The starting design is a helical minibinder of 64 residues, modelled against YwaE, an uncharacterized HTH-type transcriptional regulator from Bacillus subtilis. All structures and binding effects described here are computed, not measured.

Target sequence: MERSHQHQQLRKEEHDTLSKLKQMPVESLNLEAISIATNLYRSAQRLRVKMETEVLSTYNLSWTAFSILYDLWVWGALETRKIAELSGISTATASNVIKTLEKKSFCRKSIDTRDRRLVFVSITDSGKQAIEELYPEFHKGETELIAGMTKDEQKILTGLLRKVADNLHTT

Starting binder sequence: RKMTKEEALEKLKKAKNGMEVAIAMYHFFKYAGIDISKLYELQRAAIGDLEKLKEALEKFIKSL

Predicted complex (target, then binder):
């Protein structure tokens, strides 16, 4: 029963791929690690496309642009380096996305007079309105993502995803 | 150059928006040698509410 259950959790395409990988000079394969990494990446890509297509398209926002706008709504005004940190992207990428948000009038920048590399960003009233319009539909998508999971499963998954994220940061 | 506790409280009181609060408090925390993570913590707890943020910061600065 338990072994049959684990075997059924492996999809046929993953099984075929693993058979090929046994030809590689690897002392041992961790089948669960391979499966977790594959499904994590595929799920993240599908979620991004779904939300960008079904929800964020109203304002022609990428997932990253929406995420930055949301962080400004939640945290208030932040300097660009903190924004990049929260989003897990480079400062250069954050700056480019902030420019697109500024062009849409969703945020504004203030370059520090004492240190011109220090740029503060805040959400505008238009940006707040965009968040308030988008968030109900965005949250429906989040709810669909976890459909069929119990509350306990959701808590476990959240904790496991945090462990995965921590493993990707060595400091 | 170093911002005093009293100057920080005055700038906080006069700030009209979150941008002015963030700029003033960032510089105060940096020059006072206070871990900037504390500013971010207070901002996060206020969740975009300017008056709640000002109240939390005022309380913190007065406790220094």
């Amino acid at each position: 029963m338990e072994r049959s259950h684990q075997h059924q959790q492996l999809r046929k395409e993953e099984h075929d791929t693993l058979s090929k990988l046994k030809q590689m000079p690897v002392e041992s394969l961790n089948l669960e690690a391979i499966s977790i990494a594959t499904n994590l990446y595929r799920s993240a890509q599908r979620l991004r496309v779904k939300m960008e297509t079904e929800v964020l398209s109203t304002y022609n926002l990428s997932w990253t642009a929406f995420s930055i706008l949301y962080d400004l709504w939640v945290w208030g005004a932040l300097e660009t380096r903190k924004i990049a940190e929260l989003s897990g992207i480079s400062t250069a990428t954050a700056s480019n996305v902030i420019k697109t948000l500024e062009k849409k009038s969703f945020c504004r920048k203030s370059i520090d007079t004492r240190d011109r590399r220090l740029v503060f960003v805040s959400i505008t009233d238009s940006g707040k309105q965009a968040i308030e319009e988008l968030y109900p539909e965005f949250h429906k998508g989040e709810t669909e993502l976890i459909a069929g999971m119990t509350k306990d499963e959701q808590k476990i998954l959240t904790g496991l995803l945090r462990k995965v994220a921590d493993n990707l940061h060595t400091t | 150059r170093k911002m005093t506790k009293e100057e920080a409280l005055e700038k906080l009181k006069k700030a009209k928006n979150g941008m002015e609060v963030a700029i003033a408090m960032y510089h105060f925390f940096k020059y006072a040698g206070i871990d900037i993570s504390k500013l971010y913590e207070l901002q996060r707890a206020a969740i975009g509410d300017l008056e709640k943020l000002k109240e939390a910061l005022e309380k913190f600065i007065k406790s220094l």

The binder meets the target with its second and third helices. Helix 2 lies across a set of target strands, where binder residues M19, A22, I23 and Y26 gather around target F120. Further along that helix, binder H27 reaches a target loop, forming a hydrogen bond with D112 and resting against R114. From helix 3, binder Y40 contacts target W75, L78 and K82, binder Q43 hydrogen bonds to the backbone of target A77, and binder R44 lies against target V74 and W75. In the loop that follows, binder G48 shares a backbone hydrogen bond with target V74.

Each design below is compared with its parent, the best design so far. At first that is the starting sequence.

M19A gives a large predicted loss. In the parent, this methionine near the beginning of helix 2 stretches across the target strands, touching A77, S110, F120, V121 and S122. With alanine in its place, the binder cannot be positioned reliably on the target, so there are no new contacts to compare. The likely explanation is that a single methyl group leaves bare a surface that the long, flexible side chain covered. The parent keeps M19.

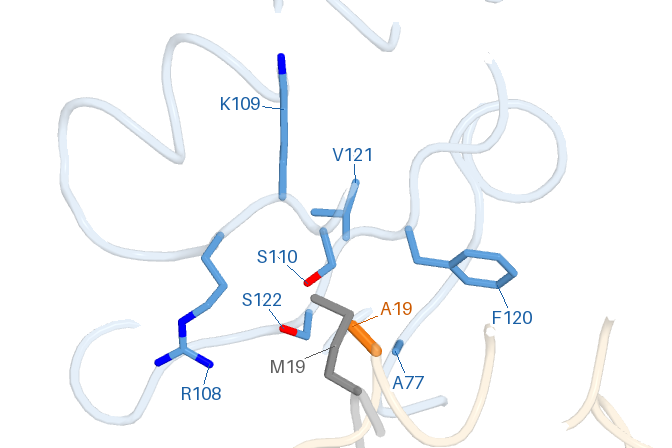
Binder mutation M19A, with the old side chain in gray, the new one in orange and target residues, including A77, S110, F120 and S122, in blue. Dashes in these pictures mark polar contacts in a single prediction; only those that persist from model to model count as bonds in the text.

I47G, in the loop after helix 3, comes out as a predicted loss. The isoleucine only grazes target W73 and V74, and glycine retains a faint contact with V74. More changes elsewhere: binder R44 loses its contact with target V74, binder G48 loses its hydrogen bond to the same residue, and binder K30 ends up near target R81, another positive charge. Glycine allows a backbone much more freedom, so it may loosen this edge of the interface even though the side chain it replaces touches little. The mutation is dropped.

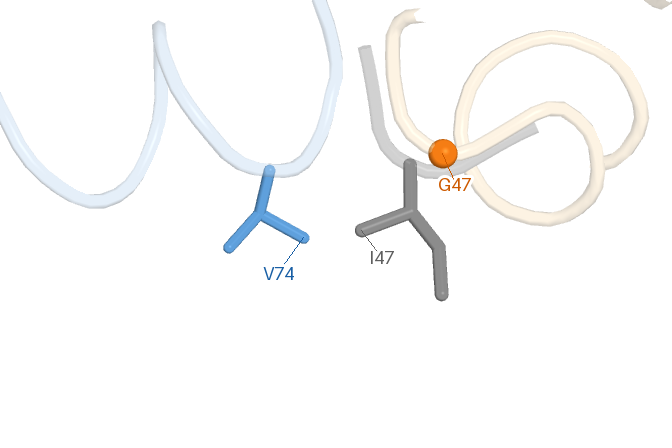
Binder mutation I47G beside target V74.

With Y31F, predicted binding stays about the same. The tyrosine, on helix 2, makes only a glancing contact with target R114, and phenylalanine, which lacks the hydroxyl, makes no lasting contact with the target. The hydroxyl therefore seems to contribute little. The backbone hydrogen bond from binder G48 to target V74 also disappears, at no evident cost. The parent is unchanged.

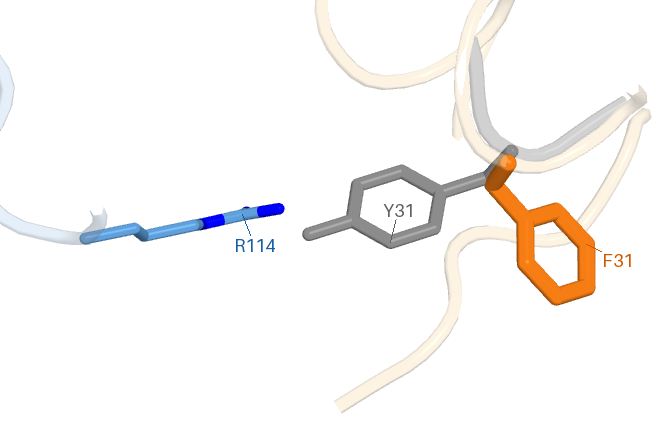
Binder mutation Y31F and target R114.

I47Y brings neither a predicted gain nor a loss. Tyrosine sits more fully against target V74 than isoleucine does, while the hydrogen bond from binder G48 again goes missing. That bond is now absent in two neutral designs, which makes it a poor explanation for the result of I47G. Taken together, the variants suggest that position 47 benefits from having a substantial side chain without being particular about its shape. Isoleucine stays.

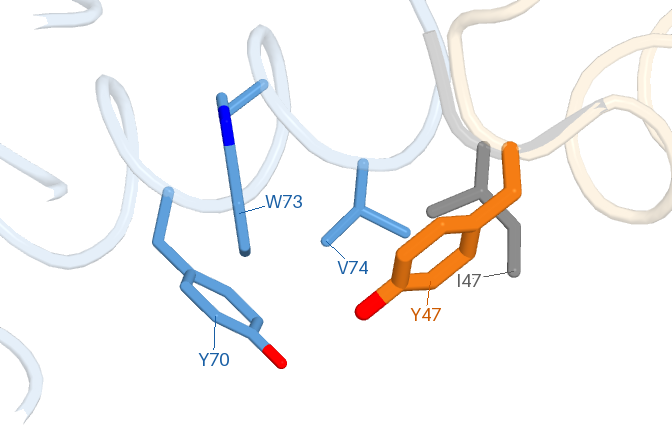
Binder mutation I47Y with target Y70, W73 and V74.

For Y26R, the predicted loss is large. The parent's tyrosine ring projects from helix 2 onto target L118 and F120, and the arginine design has no dependable bound arrangement. Arginine is long, but it is probably a poor substitute for an aromatic ring against these two hydrophobic side chains. It would also bring a positive charge into the neighbourhood of target R81. Y26 is retained.

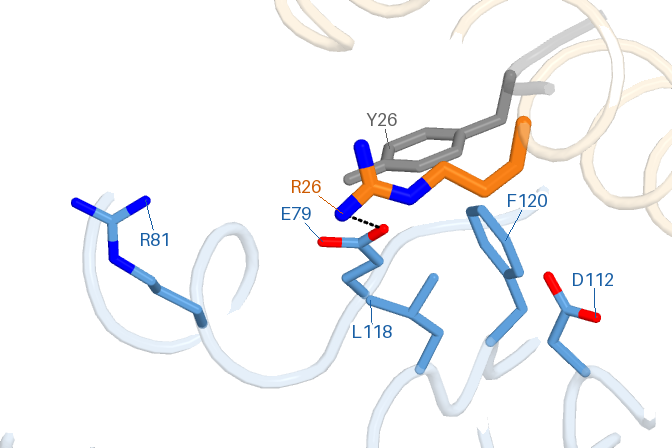
Binder mutation Y26R among target E79, R81, D112, L118 and F120.

Q43L, on helix 3, leads to a large predicted loss. The glutamine amide forms a hydrogen bond with the backbone of target A77, and with leucine there the placement of the binder becomes uncertain. Leucine is similar in size but its side chain can neither donate nor accept a hydrogen bond. A reasonable inference is that the bond helps hold helix 3 in register, and that covering a polar backbone group without giving it a partner is costly. The parent keeps its glutamine.

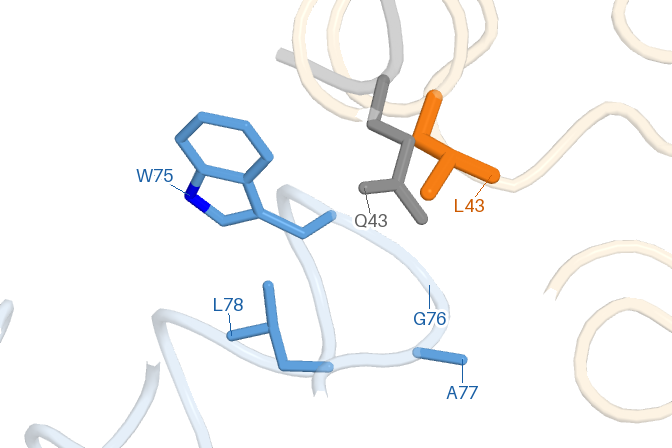
Binder mutation Q43L next to target W75, G76, A77 and L78.

A22G produces a predicted loss. The alanine methyl group fits against target A77 and F120, both of which glycine hardly reaches. Contacts also shift further away. Binder Y31 and the backbone of binder R1 gain hydrogen bonds to target R114, but binder K30 approaches the like charge of target R81, and binder R44 parts from target V74. The new bonds apparently do not make up for the rest. Glycine probably leaves a small gap, and it is also less favorable than alanine within a helix. A22 remains in place.

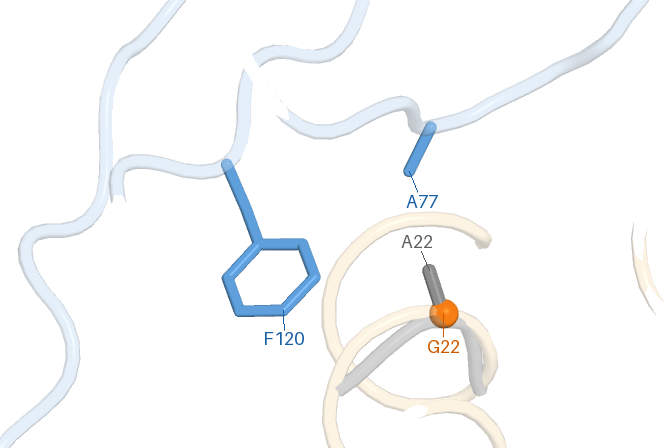
Binder mutation A22G facing target A77 and F120.

Y31D yields a predicted gain. Where tyrosine only brushed target R114, aspartate forms a salt bridge with it. Compare this with Y31F, which kept an uncharged ring and made no real difference. The two results suggest that the benefit comes from placing a negative charge beside the arginine, and they show how a residue with little contact can still be well located for a new interaction. The Y31D design becomes the parent.

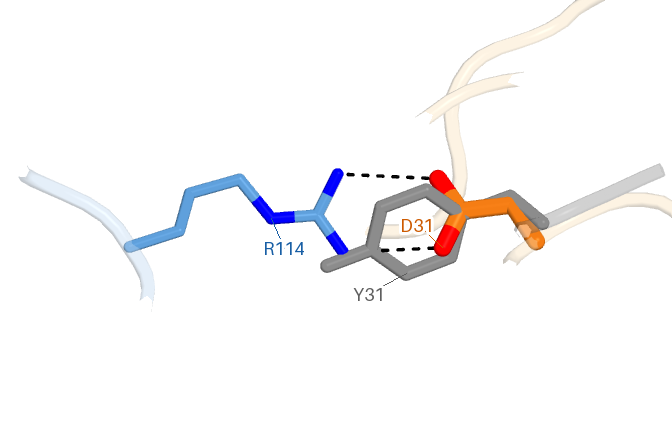
Binder mutation Y31D and target R114.

R44M leaves predicted binding essentially level with the new parent. Methionine lies against target V74 and W75 just as arginine does, which suggests that this helix 3 position works through the nonpolar length of its side chain and has little need of the charge. Elsewhere, binder M19 picks up target K109 and binder I47 picks up target W73, while binder Y26 loses a contact with target E79. These shifts bring no net advantage, and R44 is kept.

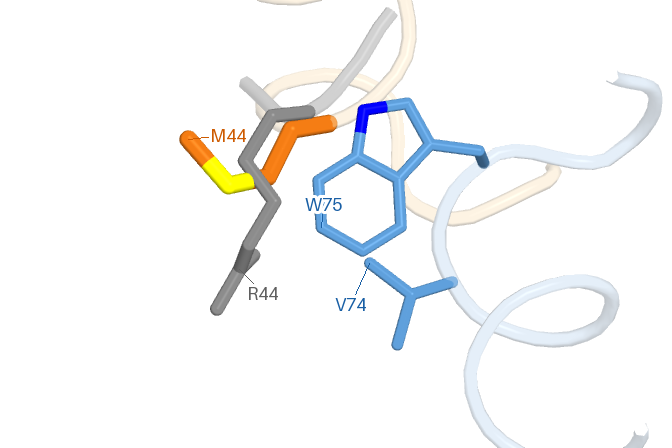
Binder mutation R44M alongside target V74 and W75.

N17D gives a slight predicted gain. The asparagine, in the loop leading into helix 2, has no consistent partner on the target, whereas aspartate forms a salt bridge with target R108. The two side chains are nearly the same shape, so charge is the likely cause. Salt bridges at the rim of an interface compete with water, which may be why the effect is small. The mutation is carried forward, making N17D/Y31D the parent.

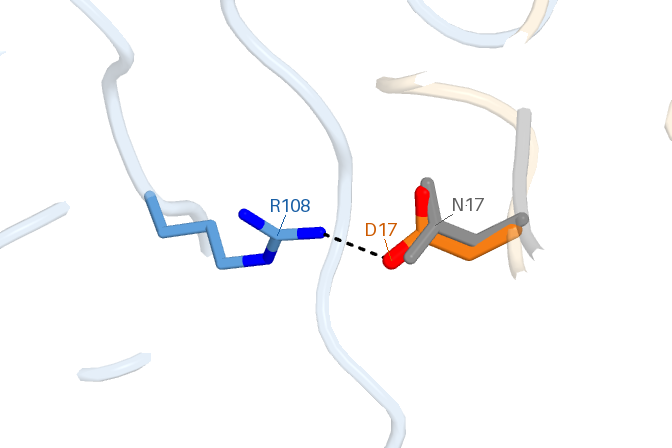
Binder mutation N17D near target R108.

From G18P comes a slight predicted gain. Glycine at the start of helix 2 just skims target A77, and the proline ring settles against target G76. Helix 3 adjusts too: binder Y40 trades its packing against target W75 for a backbone hydrogen bond to it, binder Q43 gains contact with W75, and binder R44 loses target V74. Proline disrupts the middle of a helix but is often well suited to its first turn. The gain could reflect the added contact, a stiffer backbone or both. The parent is now N17D/G18P/Y31D.

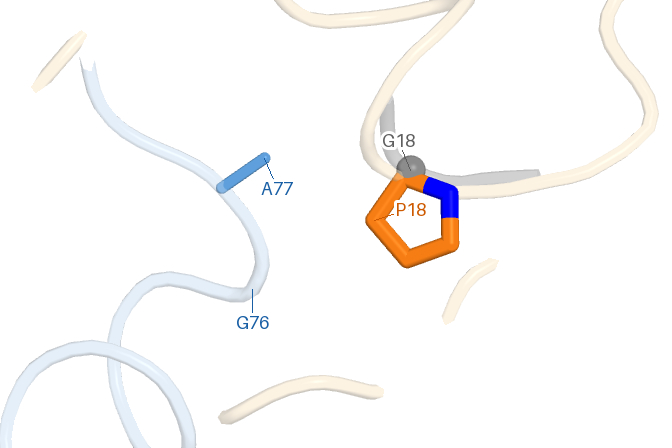
Binder mutation G18P with target G76 and A77.

H27I results in a large predicted loss. In the parent, this helix 2 histidine touches target D112 and R114 and hydrogen bonds to D112. Isoleucine still touches both, but the hydrogen bond is gone. Filling the space is evidently not enough, probably because a nonpolar group shields the aspartate's carboxylate from water while offering it nothing in return. H27 stays.

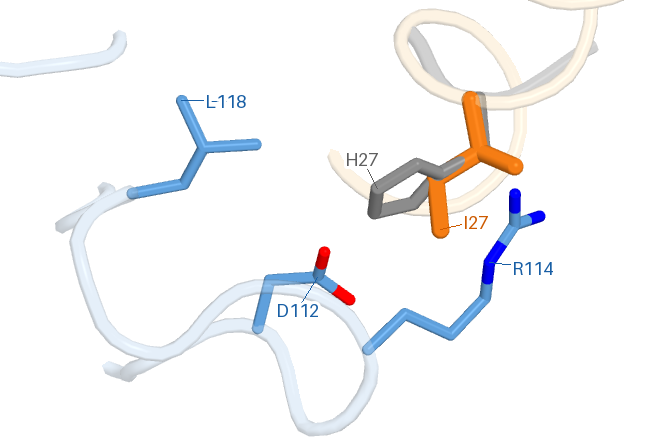
Binder mutation H27I with target D112, R114 and L118.

M19E shows a large predicted loss. The parent's methionine contacts target R108, K109, S110, F120, V121 and S122. Glutamate replaces that packing with a salt bridge to R108 and hydrogen bonds to S110 and S122. Meanwhile binder A22 loses target A77 and binder H27 loses its packing against target D112, although binder Q43 gains a hydrogen bond to the backbone of target W75 and binder R44 regains target V74. The new polar contacts look attractive, but they probably cannot repay the cost of stripping water from a charge and giving up the fit against F120 and V121. As with M19A, the missing ingredient appears to be nonpolar bulk. The mutation is not kept.

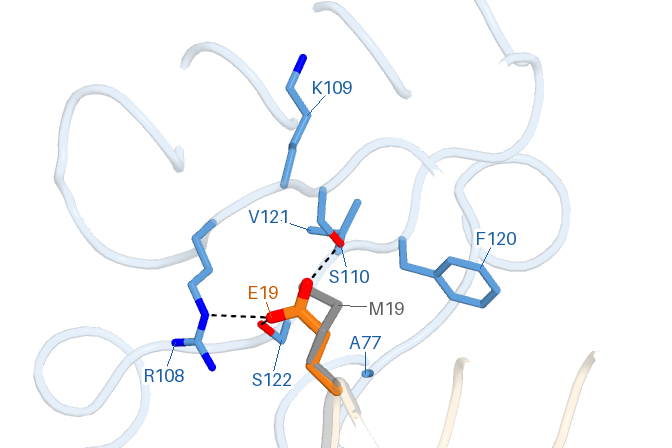
Binder mutation M19E among target residues including R108, S110, F120, V121 and S122.

R1E makes no appreciable difference to predicted binding. Arginine and glutamate alike have only a fleeting contact with target R114 from the binder's N terminus. Binder H27 gains a hydrogen bond to R114, and binder Q43 loses its contact with target W75. Unlike the aspartates at binder positions 17 and 31, this acid forms no salt bridge, perhaps because the chain end is too mobile to hold one. The parent stands.

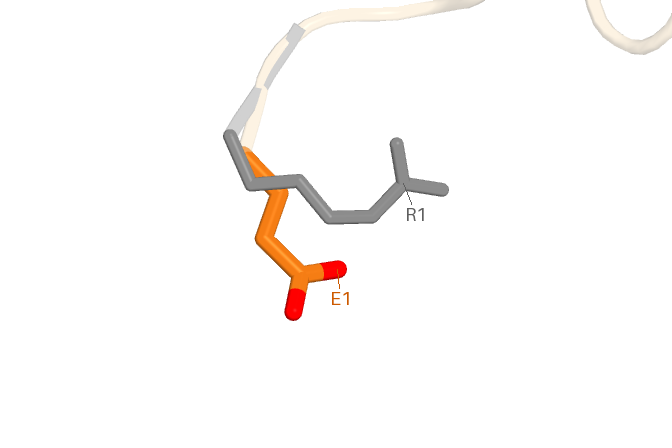
Close-up of binder mutation R1E.

The best design overall is N17D/G18P/Y31D, which has a confidently modelled interface and a large predicted gain over the start.

Final binder sequence: RKMTKEEALEKLKKAKDPMEVAIAMYHFFKDAGIDISKLYELQRAAIGDLEKLKEALEKFIKSL

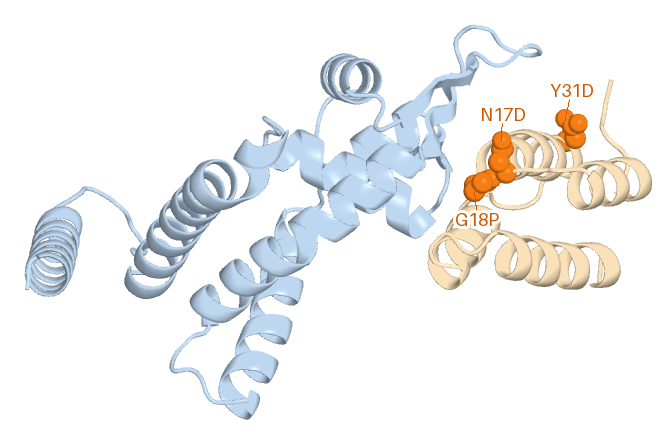
The whole final complex, with the target in pale blue, the binder in pale orange and the side chains of binder D17, P18 and D31 as orange spheres.

Against this target, the predictions favor a binder that covers the strands around target F120 with closely fitted nonpolar groups: a long hydrophobic side chain at binder position 19, a methyl at 22 and an aromatic ring at 26. They also favor hydrogen bonding side chains on either side of that patch, with binder H27 serving target D112 and binder Q43 serving the backbone of target A77. At the rim, they reward acids that can pair with target arginines, binder D31 with R114 and, more modestly, binder D17 with R108. Proline at binder position 18 adds a little more.

There is some latitude at binder positions 1, 44 and 47, where glutamate, methionine and tyrosine respectively are predicted to be neutral. The changes to avoid are shrinking or charging binder M19, putting arginine in place of Y26, replacing H27 or Q43 with an aliphatic side chain, and introducing glycine at position 22 or 47.